# Mutating a nanobody against ribonuclease P protein component 1

The target is ribonuclease P protein component 1 from *Thermoplasma acidophilum*.

Target sequence: MIYLDEFTGMEVSIVDSPNRSEIGRTGLVSFETKNTLEIDTGRKRIMIPKHLRKFRINGQFVDGDLINMRPEDRLREYRRILRDLRR

Starting nanobody, numbered sequentially along the chain: EVQLVESGGGLVQPGGSLRLSCAASGRTFNTIELGWFRQAPGKGRELVASINTVVGNTYYPDSVEGRFTISRDNAKRMVYLQMNSLRAEDTAVYYCAALVRVGIGVYEEYWGQGTQVTVSS

Predicted complex (target, then binder):
Amino acid sequence: MIYLDEFTGMEVSIVDSPNRSEIGRTGLVSFETKNTLEIDTGRKRIMIPKHLRKFRINGQFVDGDLINMRPEDRLREYRRILRDLRR
Amino acid sequence: EVQLVESGGGLVQPGGSLRLSCAASGRTFNTIELGWFRQAPGKGRELVASINTVVGNTYYPDSVEGRFTISRDNAKRMVYLQMNSLRAEDTAVYYCAALVRVGIGVYEEYWGQGTQVTVSS
């Protein structure tokens, strides 16, 4: 499950964002904090908030609000992530 | 809800071309991203093309860039995948997918049943 993976080094695209200028930006995840993804676009590194964003990471859709935590903490949040993904 | 139905798959020789179609119906108004994915036997599902409906940009992984083209016809609610210069490794079940915004920060994913593409001599 992509939500339990570390994203560093994976291909990422911003699919939806409250900031339209972010939509369509693509690159590699170079760093991840609790609240942001750093994306290396090849020209520069940009910091993108997770909140209210929808990403495509390694070809899978990722809801930014379900990963608004440090990568090492995602296992602790496992049940909450699965509950919020359950449809 | 959104329903997606793929068509156009089949058997083709290496170097050949196919055009896949995906008919969308239902509550498609808030679709923000459309894409094509493929899955070969024993492998994971991988993205091969996407188009953002808000800004219109497209994305292709390196494995298909220059050979595959995604397009859409909004009036007909159709999504297409033009596949050229096909190779044996393109053999897979191809799925149409839609990402629909159903609330602030809330999304639903819809998938078609898949259409088989086989590239063989």
């Amino acid at each position: 499950m992509i939500y339990l993976d570390e994203f560093t080094g994976m291909e990422v695209s911003i699919v939806d964002s409250p900031n339209r200028s972010e939509i369509g930006r693509t690159g590699l995840v170079s760093f991840e904090t609790k609240n942001t993804l750093e994306i290396d676009t090849g020209r520069k590194r940009i910091m993108i908030p997770k909140h209210l964003r929808k990403f495509r990471i390694n070809g899978q859709f990722v809801d930014g609000d379900l990963i608004n935590m440090r990568p090492e903490d995602r296992l602790r949040e496992y049940r909450r992530i699965l509950r919020d993904l359950r449809r | 809800e959104v329903q997606l139905v793929e068509s156009g798959g089949g058997l083709v020789q290496p170097g050949g071309s196919l055009r896949l179609s995906c008919a969308a119906s239902g509550r498609t108004f808030n679709t923000i991203e459309l894409g094509w994915f493929r899955q070969a036997p024993g492998k994971g599902r991988e993205l091969v093309a996407s188009i953002n409906t808000v800004v219109g940009n497209t994305y292709y992984p390196d494995s298909v860039e220059g050979r595959f083209t995604i397009s859409r016809d909004n009036a007909k609610r159709m999504v297409y995948l033009q596949m050229n210069s096909l190779r044996a490794e393109d053999t897979a079940v191809y799925y149409c997918a839609a990402l629909v915004r159903v609330g602030i920060g809330v999304y639903e994913e819809y998938w078609g049943q898949g259409t088989q593409v086989t590239v063989s001599s």

All structures and outcomes below are computed predictions, and none has been measured in the laboratory.

## Variant 1

The mutation I32W enlarges Ile32 in the nanobody's CDR1, which rests against the target's Val15 and Asp16. The calculation disfavors it. No reliable binding arrangement emerges, possibly because tryptophan's double ring is too large for this spot.

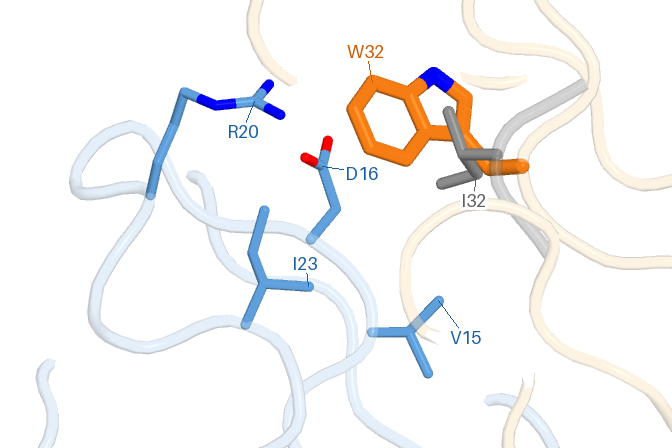
I32W beside target Val15, Asp16, Arg20 and Ile23, with the old side chain gray, the new one orange and target residues blue. Throughout, dashed lines are the polar contacts of just the one model drawn; the description keeps to bonds found in a majority of the models.

## Variant 2

Returning to the starting design, this variant combines V54E, V55Y and E109Y. Both CDR2 valines touch target Ile23, while Glu109 in CDR3 lies against target Phe61. It comes out behind in the prediction, with its placement uncertain. Charge or bulk could disturb the small hydrophobic contact at Ile23, but the mutations cannot be judged separately.

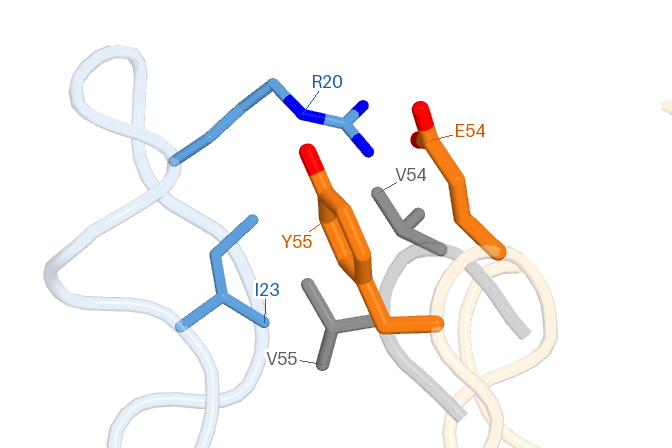
V54E and V55Y, overlaid on the earlier pose, near target Arg20 and Ile23.

## Variant 3

N52W replaces a CDR2 asparagine that hydrogen-bonds to the backbone of target Val15. This variant is disfavored, and the model cannot dock it convincingly. Backbone hydrogen bonds demand close, precise positioning, which a small amide probably achieves more easily than a bulky ring.

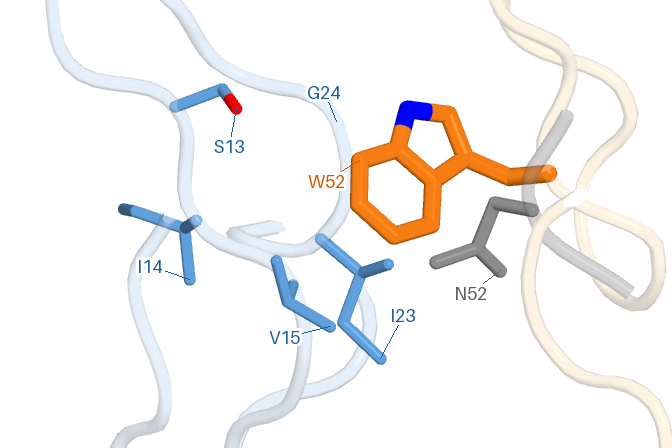
N52W with target Ser13, Ile14, Val15, Ile23 and Gly24.

## Variant 4

V55W alters a contact with target Ile23. Alongside it, Y107L replaces a CDR3 tyrosine that hydrogen-bonds to target Asp16 and packs against Asp16 and Lys54. The pair comes out behind, without a dependable pose. Leucine's side chain cannot hydrogen-bond and tryptophan may crowd Ile23, so either could be responsible.

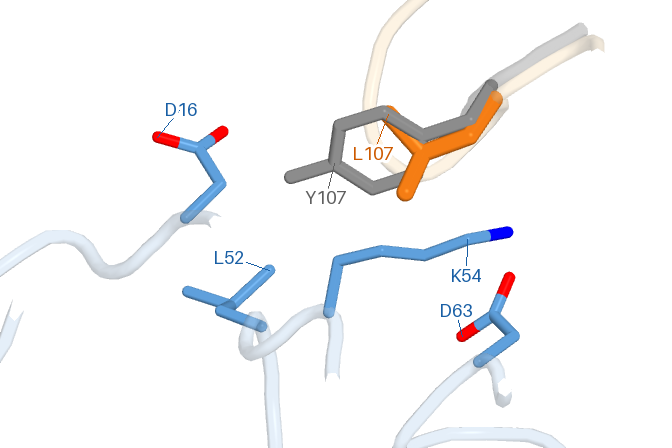
Y107L, overlaid on the earlier pose, with target Asp16, Leu52, Lys54 and Asp63.

## Variant 5

V54K and V55F change both valines on target Ile23, and Y107F removes the hydroxyl from the ring beside target Asp16 and Lys54. The calculation disfavors the set and leaves its orientation unresolved. The missing hydroxyl may matter, as may added bulk or a positive charge near target Arg20.

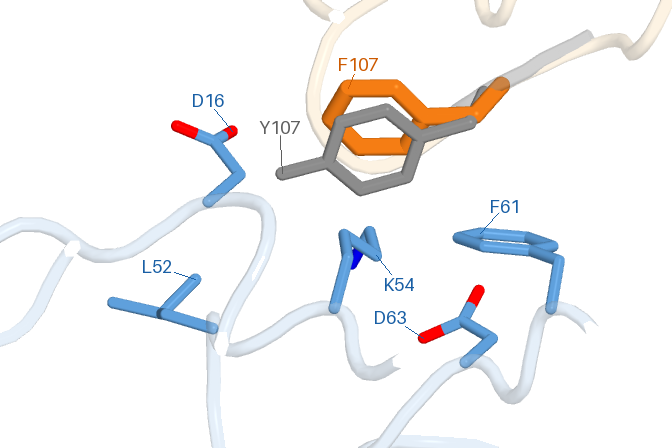
Y107F with target Asp16, Leu52, Lys54, Phe61 and Asp63.

## Variant 6

Here V55L joins N57E and R101N. Val55 touches target Ile23, Asn57 in CDR2 hydrogen-bonds to the backbone of target Gly24, and Arg101 in CDR3 only grazes target Asp16. The variant falls behind the starting design, and no trustworthy complex is predicted. Possible costs are the loss of Asn57's hydrogen-bond donor and of a positive charge near Asp16.

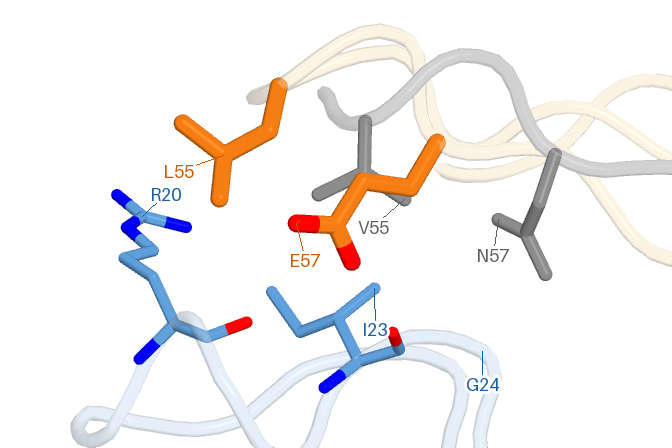
V55L and N57E near target Arg20, Ile23 and Gly24.

## Variant 7

I32V trims one carbon from the side chain touching target Val15 and Asp16. The calculation favors it, making it the best design so far. Val32 keeps the Asp16 contact but leaves Val15, and the nanobody's Tyr59 loses its hydrogen bond to target Glu11. These losses do not explain the gain, although the contrast with tryptophan suggests that space here is limited.

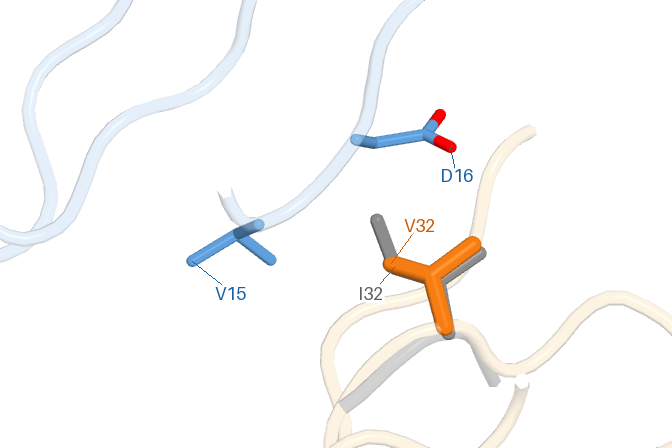
I32V beside target Val15 and Asp16.

## Variant 8

With Val32 in place, the mutations are V55M, N57I and Y107T. Val55 meets target Ile23, Asn57 now only brushes target Ser13, Gly24, Thr26 and Arg56, and Tyr107 holds target Asp16 and Lys54. This combination comes out far behind and cannot be placed with confidence. Threonine probably lacks tyrosine's reach, though the CDR2 mutations may contribute.

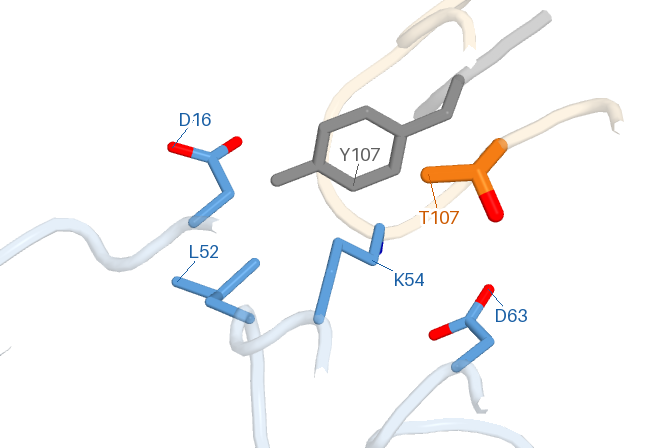
Y107T with target Asp16, Leu52, Lys54 and Asp63.

## Variant 9

Both V102R and Y107W lie in CDR3. Val102 has no consistent partner, whereas Tyr107 contacts target Asp16 and Lys54. The pair is strongly favored and becomes the best design so far.

Trp107 retains those contacts, including the Asp16 hydrogen bond, and extends to target Leu52, Arg53 and Asp63. Elsewhere, nanobody Asn57 and Tyr59 regain their hydrogen bonds to Gly24 and Glu11, and framework Leu47 touches target Arg56 as Tyr59 leaves it. Tryptophan offers both a broad surface and a hydrogen-bond donor, and Arg102 finds no lasting partner. Y107W is therefore the likelier cause, although it is not tested alone.

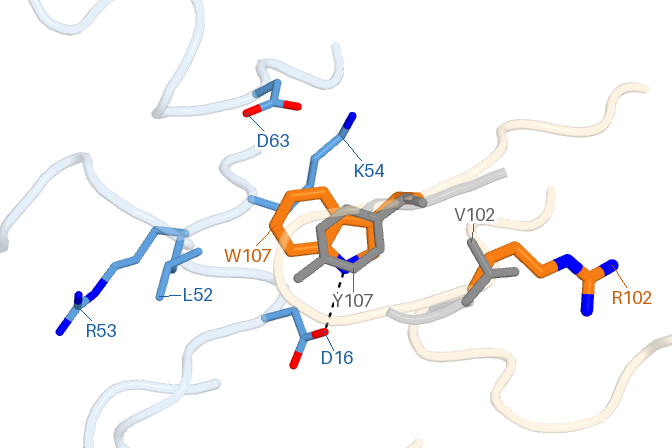
Y107W and V102R with target Asp16, Leu52, Arg53, Lys54 and Asp63.

## Variant 10

V32G removes the side chain resting on target Asp16, and I104L reshapes a CDR3 residue touching target Leu52. The prediction puts this variant far behind, with no settled pose. Glycine may sacrifice packing and loosen CDR1, while leucine's different branching could also fit poorly.

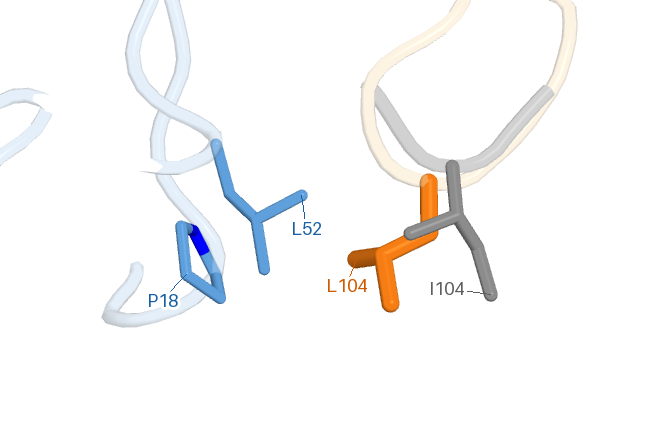
I104L near target Pro18 and Leu52.

## Variant 11

This variant combines V54E, L99I and E109D. Val54 touches target Ile23, Leu99 in CDR3 contacts target Val15, Lys54 and Phe61, and Glu109 also meets Phe61. It comes out ahead, so all three mutations enter the best design so far.

Glu54 forms a salt bridge with target Arg20 while still touching Ile23. Ile99 keeps only Phe61, and Asp109 makes no regular contact. The nanobody's framework residues Phe37 and Leu47 now pack against Phe61, and its Tyr59 returns to Arg56. The hydrogen bonds from nanobody Ser50, Asn57 and Tyr59 to target Arg56, Gly24 and Glu11 disappear.

The salt bridge and framework packing plausibly outweigh these losses, but no single mutation can be credited. V54E also appears in the disfavored variant 2, so its value may depend on the accompanying residues.

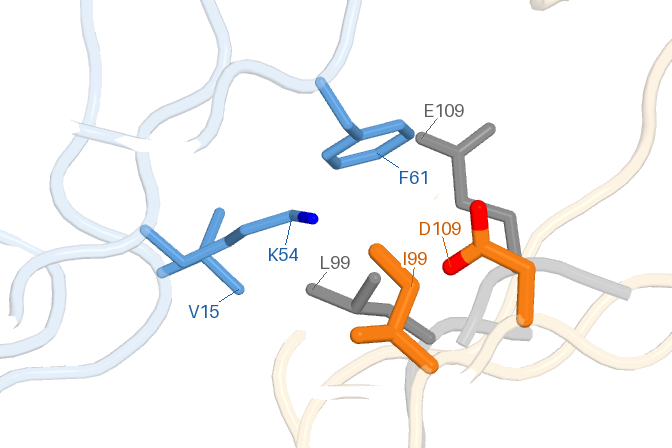
L99I and E109D with target Val15, Lys54 and Phe61.

## Variant 12

E33V replaces a CDR1 glutamate that forms a salt bridge with target Arg56 and touches Val15 and Phe61. I104W enlarges the residue on target Leu52. The calculation strongly disfavors the pair and finds no convincing arrangement. Valine cannot pair with arginine's charge, a likely cost, and tryptophan may add crowding.

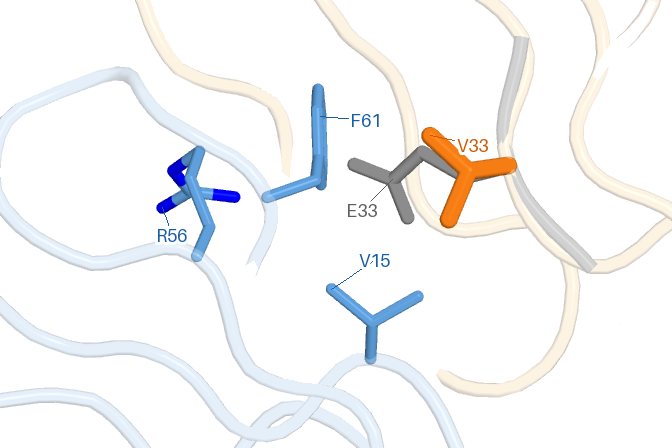
E33V, overlaid on the earlier pose, with target Val15, Arg56 and Phe61.

## Variant 13

The mutations are V32K, Y59W and I104T. Val32 touches target Asp16, Tyr59 in CDR2 lies against target Glu11, Arg56 and Gly59, and Ile104 meets target Leu52. The variant comes out far behind. The nanobody docks differently, with Trp59 on target Lys44 and Ile46, and neither Lys32 nor Thr104 steadily engaged. Changing several packing residues together may undermine the earlier fit.

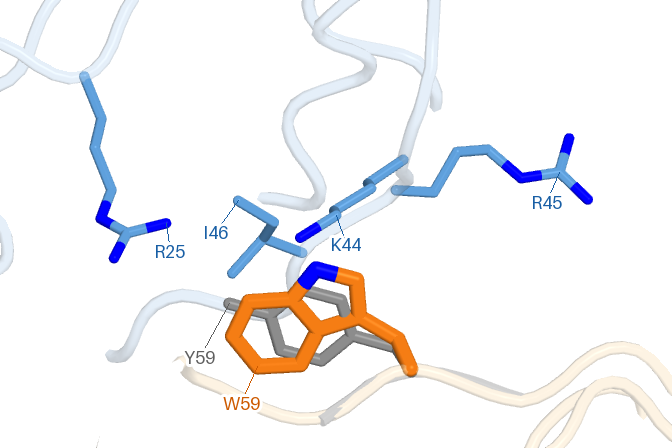
Y59W near target Arg25, Lys44, Arg45 and Ile46, with the two designs superimposed.

## Variant 14

N57T alters a residue that skims target Ser13, Gly24 and Thr26. Y59W changes the ring on target Glu11, Arg56 and Gly59, and W107M replaces the tryptophan spanning target Asp16, Leu52, Arg53, Lys54 and Asp63. The set is strongly disfavored. In a different pose, Met107 meets target Phe31, Trp59 again reaches Lys44 and Ile46, and Thr57 has no stable partner. Losing the broad ring at 107 is a plausible cause, but Y59W is shared with variant 13 and is also suspect.

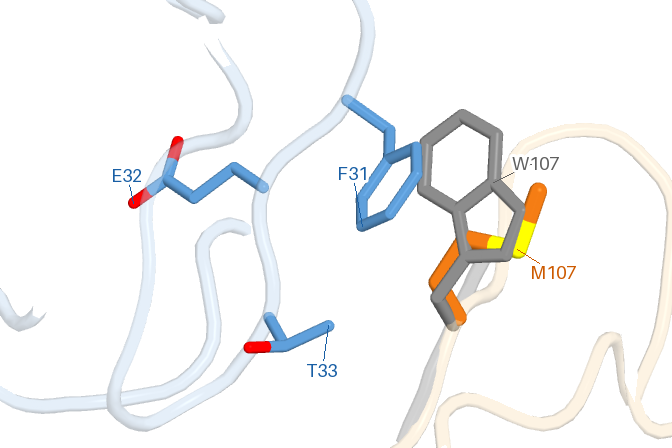
W107M near target Phe31, Glu32 and Thr33, with the two designs superimposed.

## Variant 15

R101T replaces an arginine that, in the best design so far, forms a salt bridge with target Asp16. This mutation alone puts the design far behind. The pose changes, and Thr101 makes no sustained contact. Threonine is short and uncharged, which suggests that the salt bridge, absent at the start, now helps hold the nanobody in position.

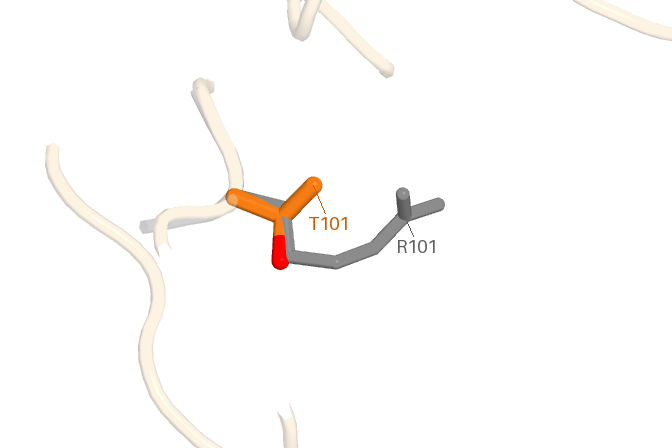
R101T with the two designs superimposed and no target residue near enough to draw.

## Variant 16

E33Y and E54Q neutralize the partners of target Arg56 and Arg20, while Y59N removes the ring on target Glu11, Arg56 and Gly59. The calculation strongly disfavors the combination. The nanobody shifts, with Tyr33 against target Phe31 and Met47, Asn59 hydrogen-bonded to the backbone of target Arg45, and Gln54 without a steady contact. Losing the salt bridges probably contributes, though their effect cannot be separated from Y59N.

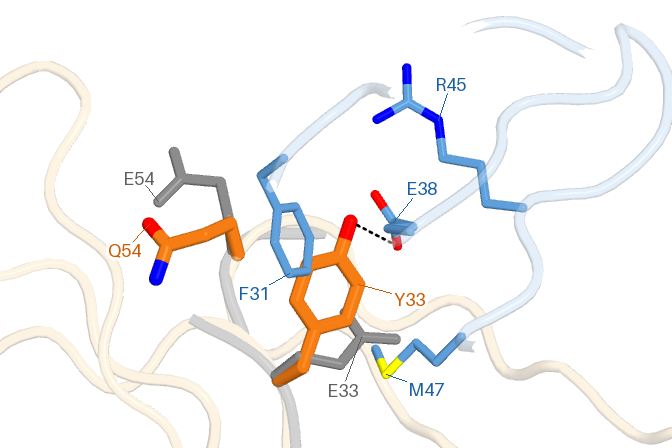
E33Y and E54Q with target Phe31, Glu38, Arg45 and Met47, the two designs superimposed.

## What the predictions favor

The best design overall is variant 11, carrying I32V, V54E, L99I, V102R, Y107W and E109D. It comes out far ahead of the starting nanobody, with a confidently modelled interface.

Its sequence: EVQLVESGGGLVQPGGSLRLSCAASGRTFNTVELGWFRQAPGKGRELVASINTEVGNTYYPDSVEGRFTISRDNAKRMVYLQMNSLRAEDTAVYYCAAIVRRGIGVWEDYWGQGTQVTVSS

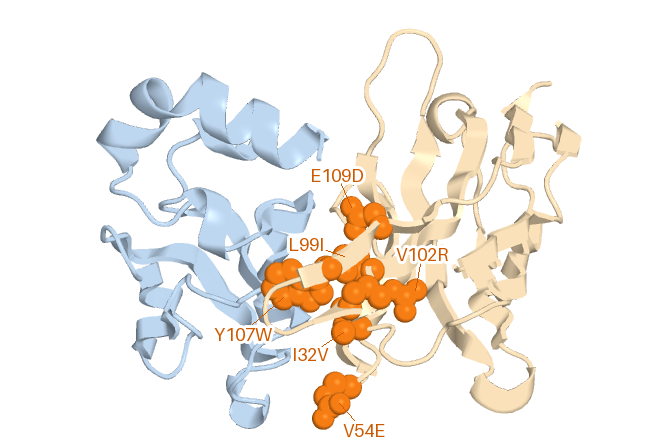
The whole final complex, with the target pale blue, the nanobody pale orange and side chains that differ from the start as orange spheres.

On this largely strand-and-loop surface, the predictions favor complementary charges: nanobody Glu33 for target Arg56, Glu54 for Arg20, and Arg101 for Asp16. Only the arginine is tested on its own.

They also favor side chains sized to their surroundings. Nanobody position 107 appears to suit a large aromatic residue that can hydrogen-bond to target Asp16, whereas position 32 prefers a compact valine and position 52 an asparagine against the Val15 backbone. Hydrophobic Phe37, Leu47 and Ile99 gather around target Phe61, Val55 covers Ile23, Ile104 meets Leu52, and Tyr59 lies across Glu11, Arg56 and Gly59.

The predictions argue most directly against tryptophan at nanobody positions 32 and 52 and threonine at 101. Enlarging Val55, replacing Glu33, Asn57, Tyr59 or Ile104, and removing the hydrogen-bonding ring at 107 also look risky, though that evidence comes only from combined mutations.